Student: The target is a NifU family protein from Cloacimonadota bacterium: MSISVYSEITPNPSTLKFVIDKTIVDEPLDVATIEDAKEKSPLAVELFAITDVSGVYLGKNFVTVAKNGGNQWAEYEDTIITCIKDFLSENKNAVKKGYTGAVSTEYTEVEKKIIKVIEEEIRPAVAMDGGDIIFKAYEDGIVYLQMLGACAGCPSSTATLKMGVEMRLKEVVPEIEEVVQV

The starting binder is: SEEEIRRGILRIRLFMGLGMIFDLLEAGFSREEIRERFERYLEGMEPEAREVLEEFFERIMDQEDEEDMFEAFMEPIEALSLENFRDLMRRHR

Tutor: All the structures and binding outcomes we discuss are computed, not measured.

Student: For the first round, is I12W predicted to be better, worse or a tie?

Tutor: Worse. On the binder's first helix, I12 nestles against the target's I122, A125, G164 and V165. Tryptophan keeps these and reaches target L161 and R168, but binder F15, L18 and G19 each lose a contact. The large ring probably disturbs how the helix sits. The starting design remains our template, the best so far.

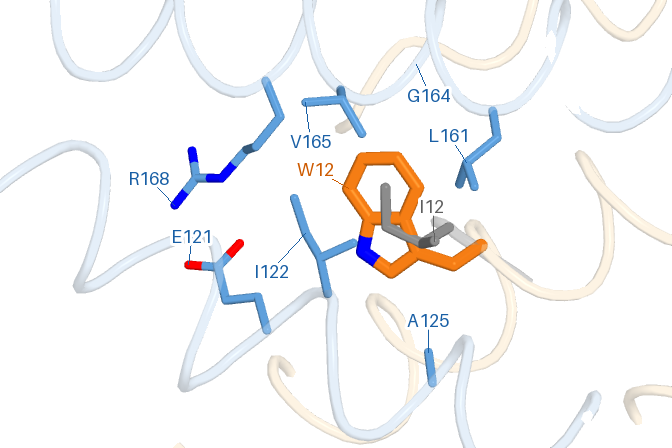
I12W near target I122, A125, G164 and V165, with the old side chain gray, the new one orange and target residues blue. The close-ups each come from a single predicted structure, whose polar contacts are dashed; some don't hold up in repeat predictions, and the text doesn't count them.

Student: Does R13M with M16V reduce the binder's predicted affinity?

Tutor: No, it leaves it about as is, so the template stands. Methionine at 13 still lies against target A125 and M128 but gives up the salt bridge to D129. The shorter valine at 16 keeps target L161 and loses V126 and D129. Binder M45 picks up target M128, which may offset these losses.

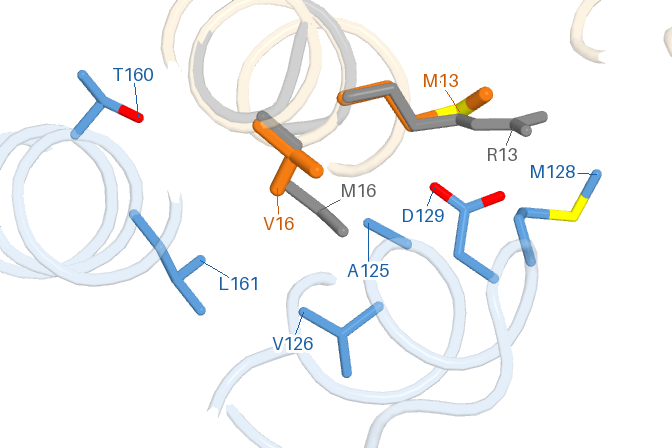
R13M and M16V beside target A125, V126, M128, D129 and L161.

Student: Could I12Y cost the binder some of its modelled grip?

Tutor: Yes, the predicted grip loosens. Tyrosine keeps isoleucine's partners and adds target E121 and L161, but the binder shifts, and its R11 loses a salt bridge to target E171. As with tryptophan, an aromatic ring seems to gain local contacts at its neighbors' expense.

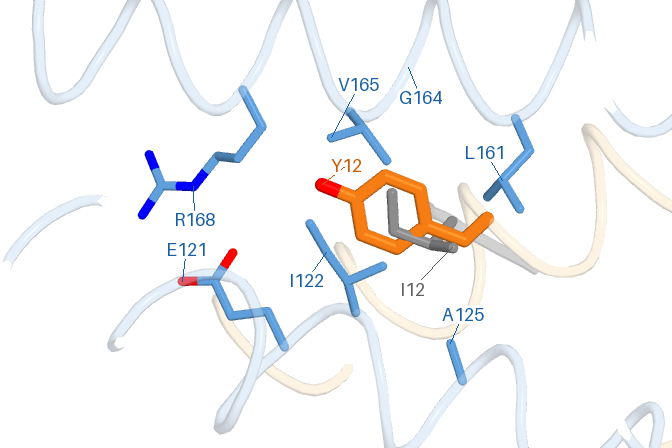
I12Y among target E121, I122, A125, L161 and V165.

Student: Might G8N with R13Y make this a weaker binder in the predictions?

Tutor: Not weaker, just about equivalent, and neither is kept. Binder G8 only grazes target E121, whereas asparagine hydrogen-bonds to it and touches R168. Tyrosine at 13 holds target M128, loses A125 and replaces the D129 salt bridge with a hydrogen bond. Again, that charge pair looks dispensable.

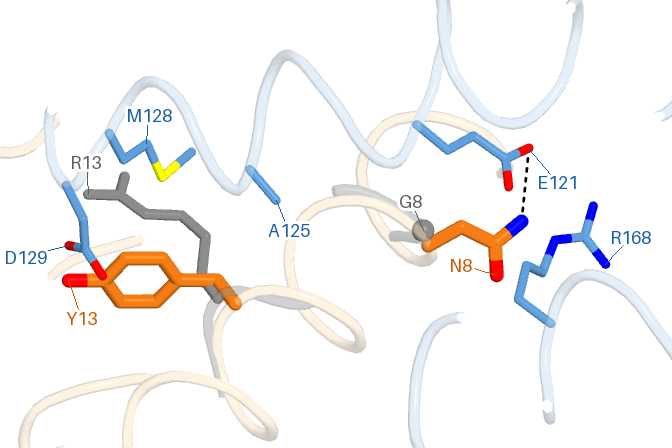
G8N and R13Y near target E121, M128, D129 and R168.

Student: How does E26H with R37W rate in the model: helps, hurts or neutral?

Tutor: Neutral. Histidine turns a glancing contact with target S156 into a hydrogen bond. On the binder's second helix, R37 only brushes the target, while tryptophan rests against its I9, T10 and P11 loop. The added contacts bring no clear predicted gain, so the template stays.

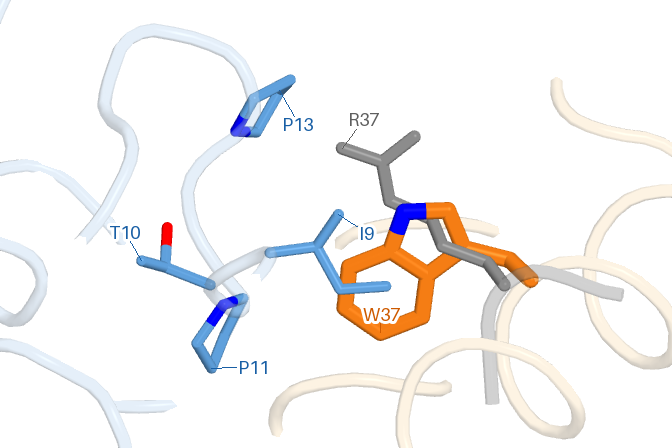
R37W beside target I9, T10, P11 and P13.

Student: What tag do the predictions give G19Y with R37W: better, worse or tie?

Tutor: Far worse. In the template, the backbone of binder G19 hydrogen-bonds to target S157 and T160, but the variant has no reliable placement, so its contacts can't be read. Since R37W was tolerated last round, suspicion falls on G19Y. Glycine lets a helix approach very closely, probably leaving no room for a ring.

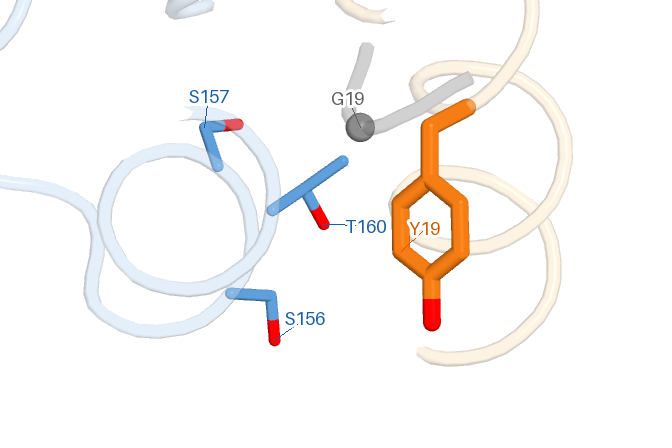
G19Y near target S156, S157 and T160.

Student: Does G8K with Y41E lower the computed affinity?

Tutor: No, it stays about level, and we keep the template. Lysine at 8 reaches target E121 but also sits near the positive R168. Binder Y41 touches target I9 and P11 and hydrogen-bonds to D129; glutamate loses all that and puts a negative charge beside D129. That looks unfavorable, and the contacts don't explain the tie.

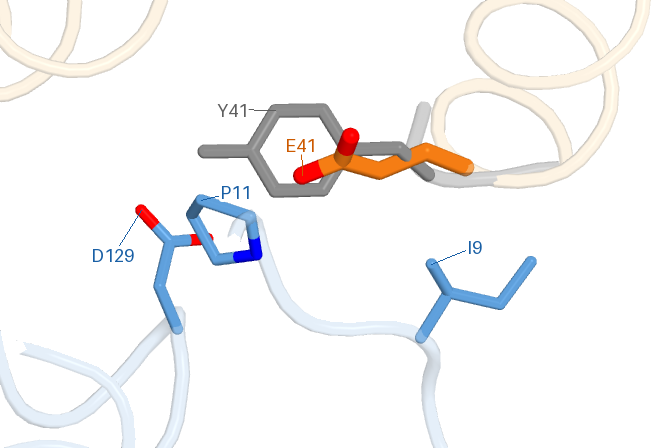
Y41E near target I9, P11 and D129.

Student: Could P76F loosen the predicted grip?

Tutor: No, it tightens in the model, and this becomes the template. Neither residue at 76, in the binder's fourth helix, makes lasting contact with the target. Elsewhere, binder R37 gains a hydrogen bond to the backbone of target T10 and a contact with P13. Proline disrupts helices, so replacing it may steady the fold, though that is an inference.

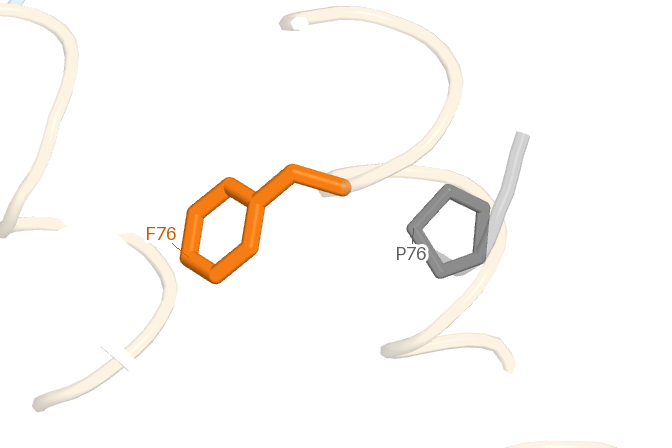
P76F, with the old binder laid onto the new pose and no target residue close enough to draw.

Student: I wonder whether R11H with F15L is expected to weaken binding.

Tutor: Yes, it makes a far weaker binder in the prediction. Binder R11 forms a salt bridge with target E171, while histidine falls out of contact. Binder F15 spreads across target T160, G164 and M167; leucine keeps the first two but loses M167. Both replacements probably lack the reach, though we can't divide the blame.

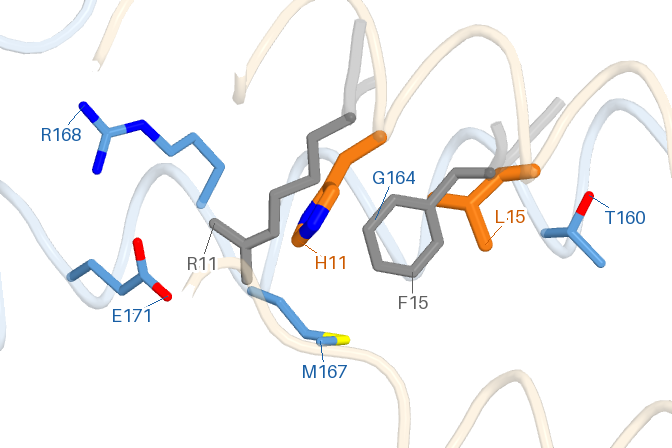
R11H and F15L near target T160, G164, M167 and E171.

Student: Rate I12P with R13P: predicted to help, hurt or be neutral?

Tutor: It hurts badly. Binder I12 contacts target I122 and A125, and binder R13 contacts target M128 and D129. With the prolines, no trustworthy complex emerges. Proline can't donate a backbone hydrogen bond, so two in a row probably break the main binding helix.

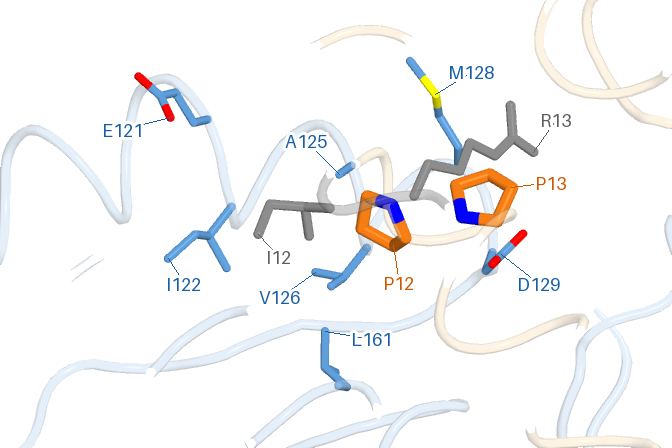
I12P and R13P laid onto the earlier design's pose, near target I122, A125, M128 and D129.

Student: Is L80A better, worse or a tie in the model?

Tutor: Worse, so it is dropped. Position 80 lies in a binder loop, and both leucine and alanine only skim target M167. Binder L82 even gains a backbone hydrogen bond to target E171. The contacts don't explain the decline; perhaps leucine supports the binder's own fold.

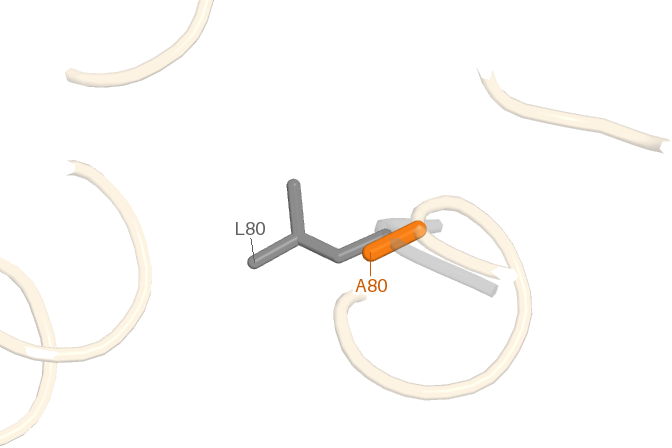
L80A, with no target residue close enough to draw.

Student: Does I5K with F22I reduce the expected affinity?

Tutor: Yes, it does. Lysine at 5 trades isoleucine's contact with target E120 for a salt bridge, and isoleucine at 22 meets target S156 more fully than phenylalanine does. However, binder L24 loses target P13, and binder R37 loses its bond to target T10. Those losses may outweigh an exposed charge pair, but neither mutation is isolated.

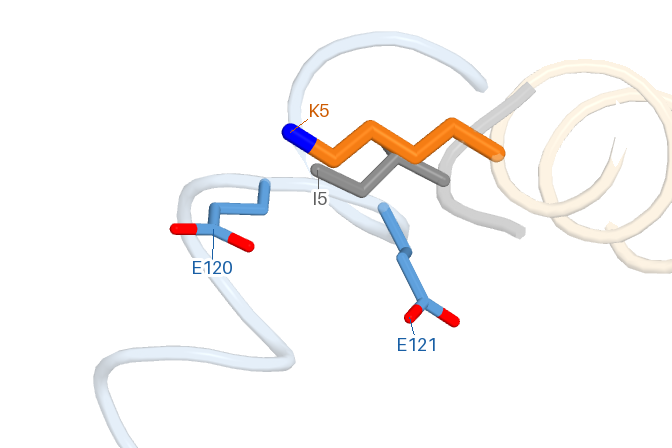
I5K beside target E120 and E121.

Student: Could I12L with F22Y cost some grip in the predictions?

Tutor: Yes, the modelled grip slackens, and the template holds. Leucine at 12 keeps target I122 and A125 and adds G164 and V165, while tyrosine at 22 only grazes target S156, like phenylalanine. The contacts offer no clear cause. Isoleucine's particular shape may matter, but both rounds changing binder F22 also fare worse.

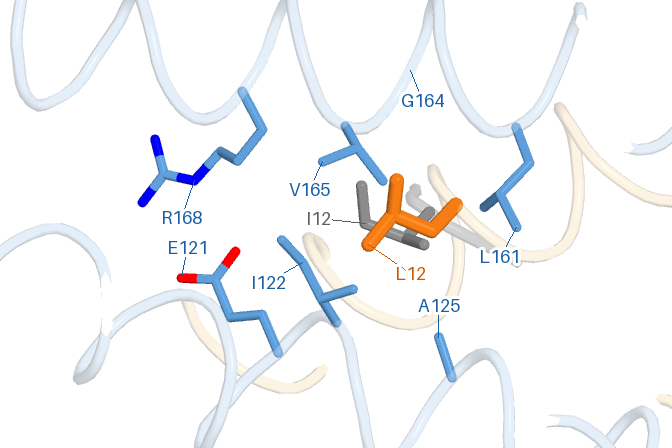
I12L among target I122, A125, G164 and V165.

Student: Would G17A with G44S make a weaker binder, as modelled?

Tutor: Not weaker; predicted stronger, in fact, and both join the template. Position 17, in the binder's first helix, has no persistent target contact before or after. Serine at 44, in the second helix, reaches target E8, which glycine doesn't. Replacing flexible glycines may firm up the helices, or the new contact may help; either mutation could be responsible.

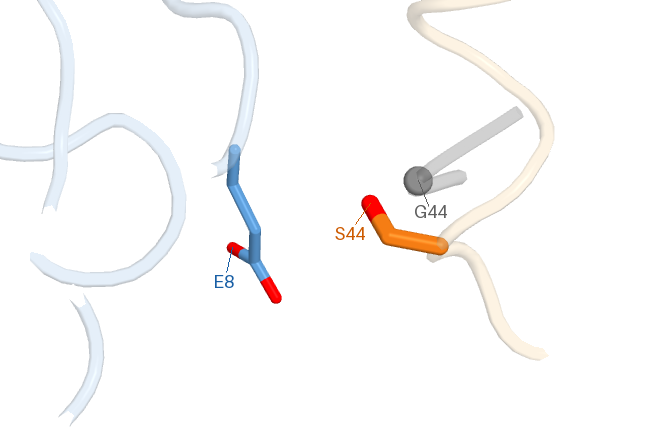
G44S beside target E8.

Student: Does R6M with M16L help, hurt or come out neutral in the calculation?

Tutor: It helps, and both are carried forward. Binder position 6 stays clear of the target either way. Methionine at 16 touches target A125, V126, D129 and L161; leucine keeps just the hydrophobic V126 and L161, and binder R13 loses its salt bridge to target D129. Leucine may fit more neatly while still reaching V126, which valine missed, but R6M could contribute too.

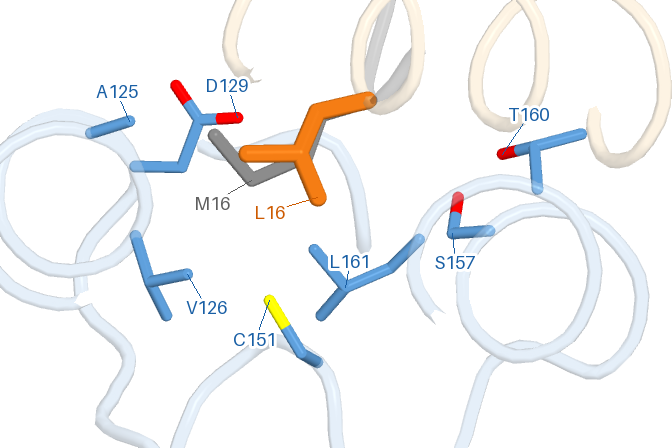
M16L near target A125, V126, D129 and L161.

Student: And the predicted tag for F70K: better, worse or tie?

Tutor: Tie, so the template is unchanged. From the binder's fourth helix, F70 leans on target M163, and lysine lets that contact go. This hydrophobic touch apparently contributes little.

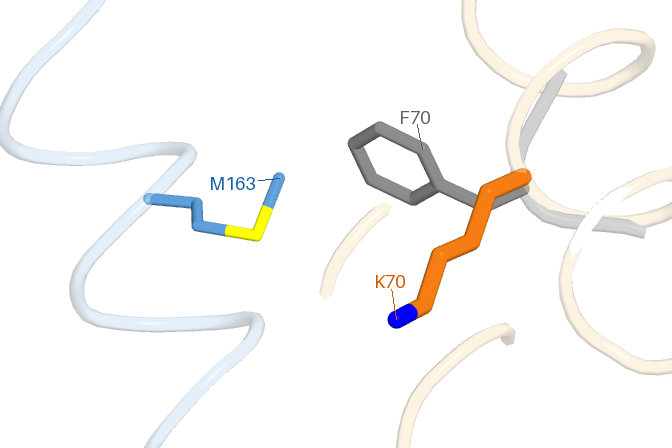
F70K near target M163.

Student: Does L24W with F70V reduce the modelled affinity?

Tutor: No, it remains about the same, and neither is adopted. Binder L24 just brushes target P13, whereas tryptophan hydrogen-bonds to the backbone of target P11. Binder R37 meanwhile loses its bond to target T10, so these may cancel. Valine at 70 gives up target M163, as lysine did.

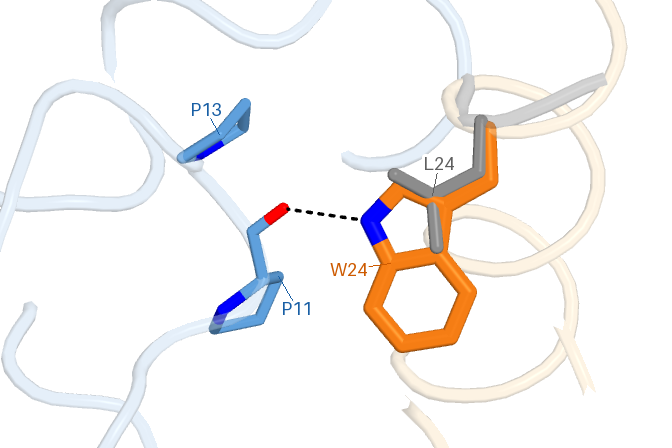
L24W beside target P11 and P13.

Student: Could E26K cost the binder any predicted grip?

Tutor: No, the grip is expected to stay much as before. In this template, binder E26 hydrogen-bonds to target S156, and lysine does too. Serine's hydroxyl can donate or accept, which may explain why glutamate, lysine and the earlier histidine all serve. We keep glutamate.

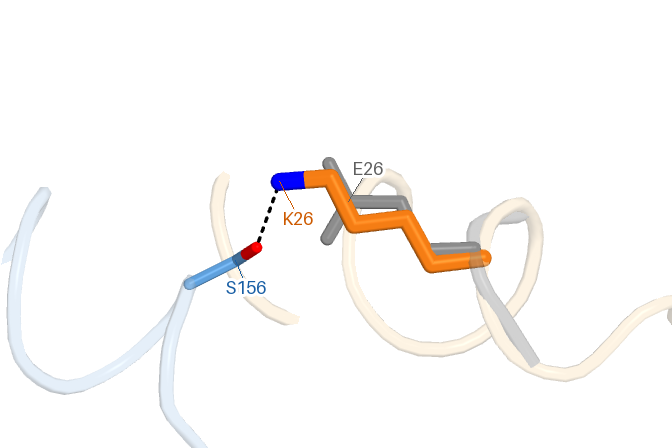
E26K beside target S156.

Student: Which design comes out best overall?

Tutor: The one carrying R6M, M16L, G17A, G44S and P76F. It is predicted to bind far better than the start, with a confidently modelled interface: SEEEIMRGILRIRLFLALGMIFDLLEAGFSREEIRERFERYLESMEPEAREVLEEFFERIMDQEDEEDMFEAFMEFIEALSLENFRDLMRRHR

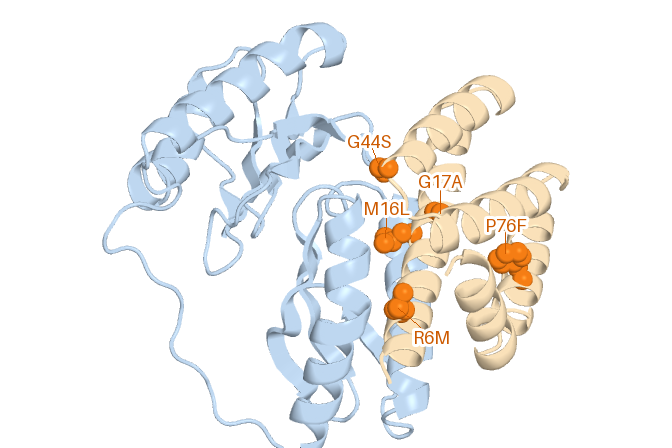
The final complex, with the target pale blue, the binder pale orange and side chains that differ from the start as orange spheres.

Student: So what does this target want from a binder?

Tutor: The predictions favor an unbroken first helix laying hydrophobic side chains against the target's helices: binder I9 against target P124, A125 and M128, binder I12 against target I122 and A125, binder F15 across target T160 to M167, and binder L16 against target V126 and L161. They favor glycine at binder 19, close to target S157 and T160, and arginine at 11, paired with target E171. Binder D23 hydrogen-bonds to target S156 and S157, though its importance is untested.

Binder positions 13, 26 and 70 look tolerant, and extra contacts alone don't ensure a predicted gain. The improving rounds each include a change away from direct contact, so sturdier helices may matter too. The predictions argue against aromatic rings at binder 12 or 19, prolines in the binding helix, shortening 11 and 15 together, and trimming L80 to alanine.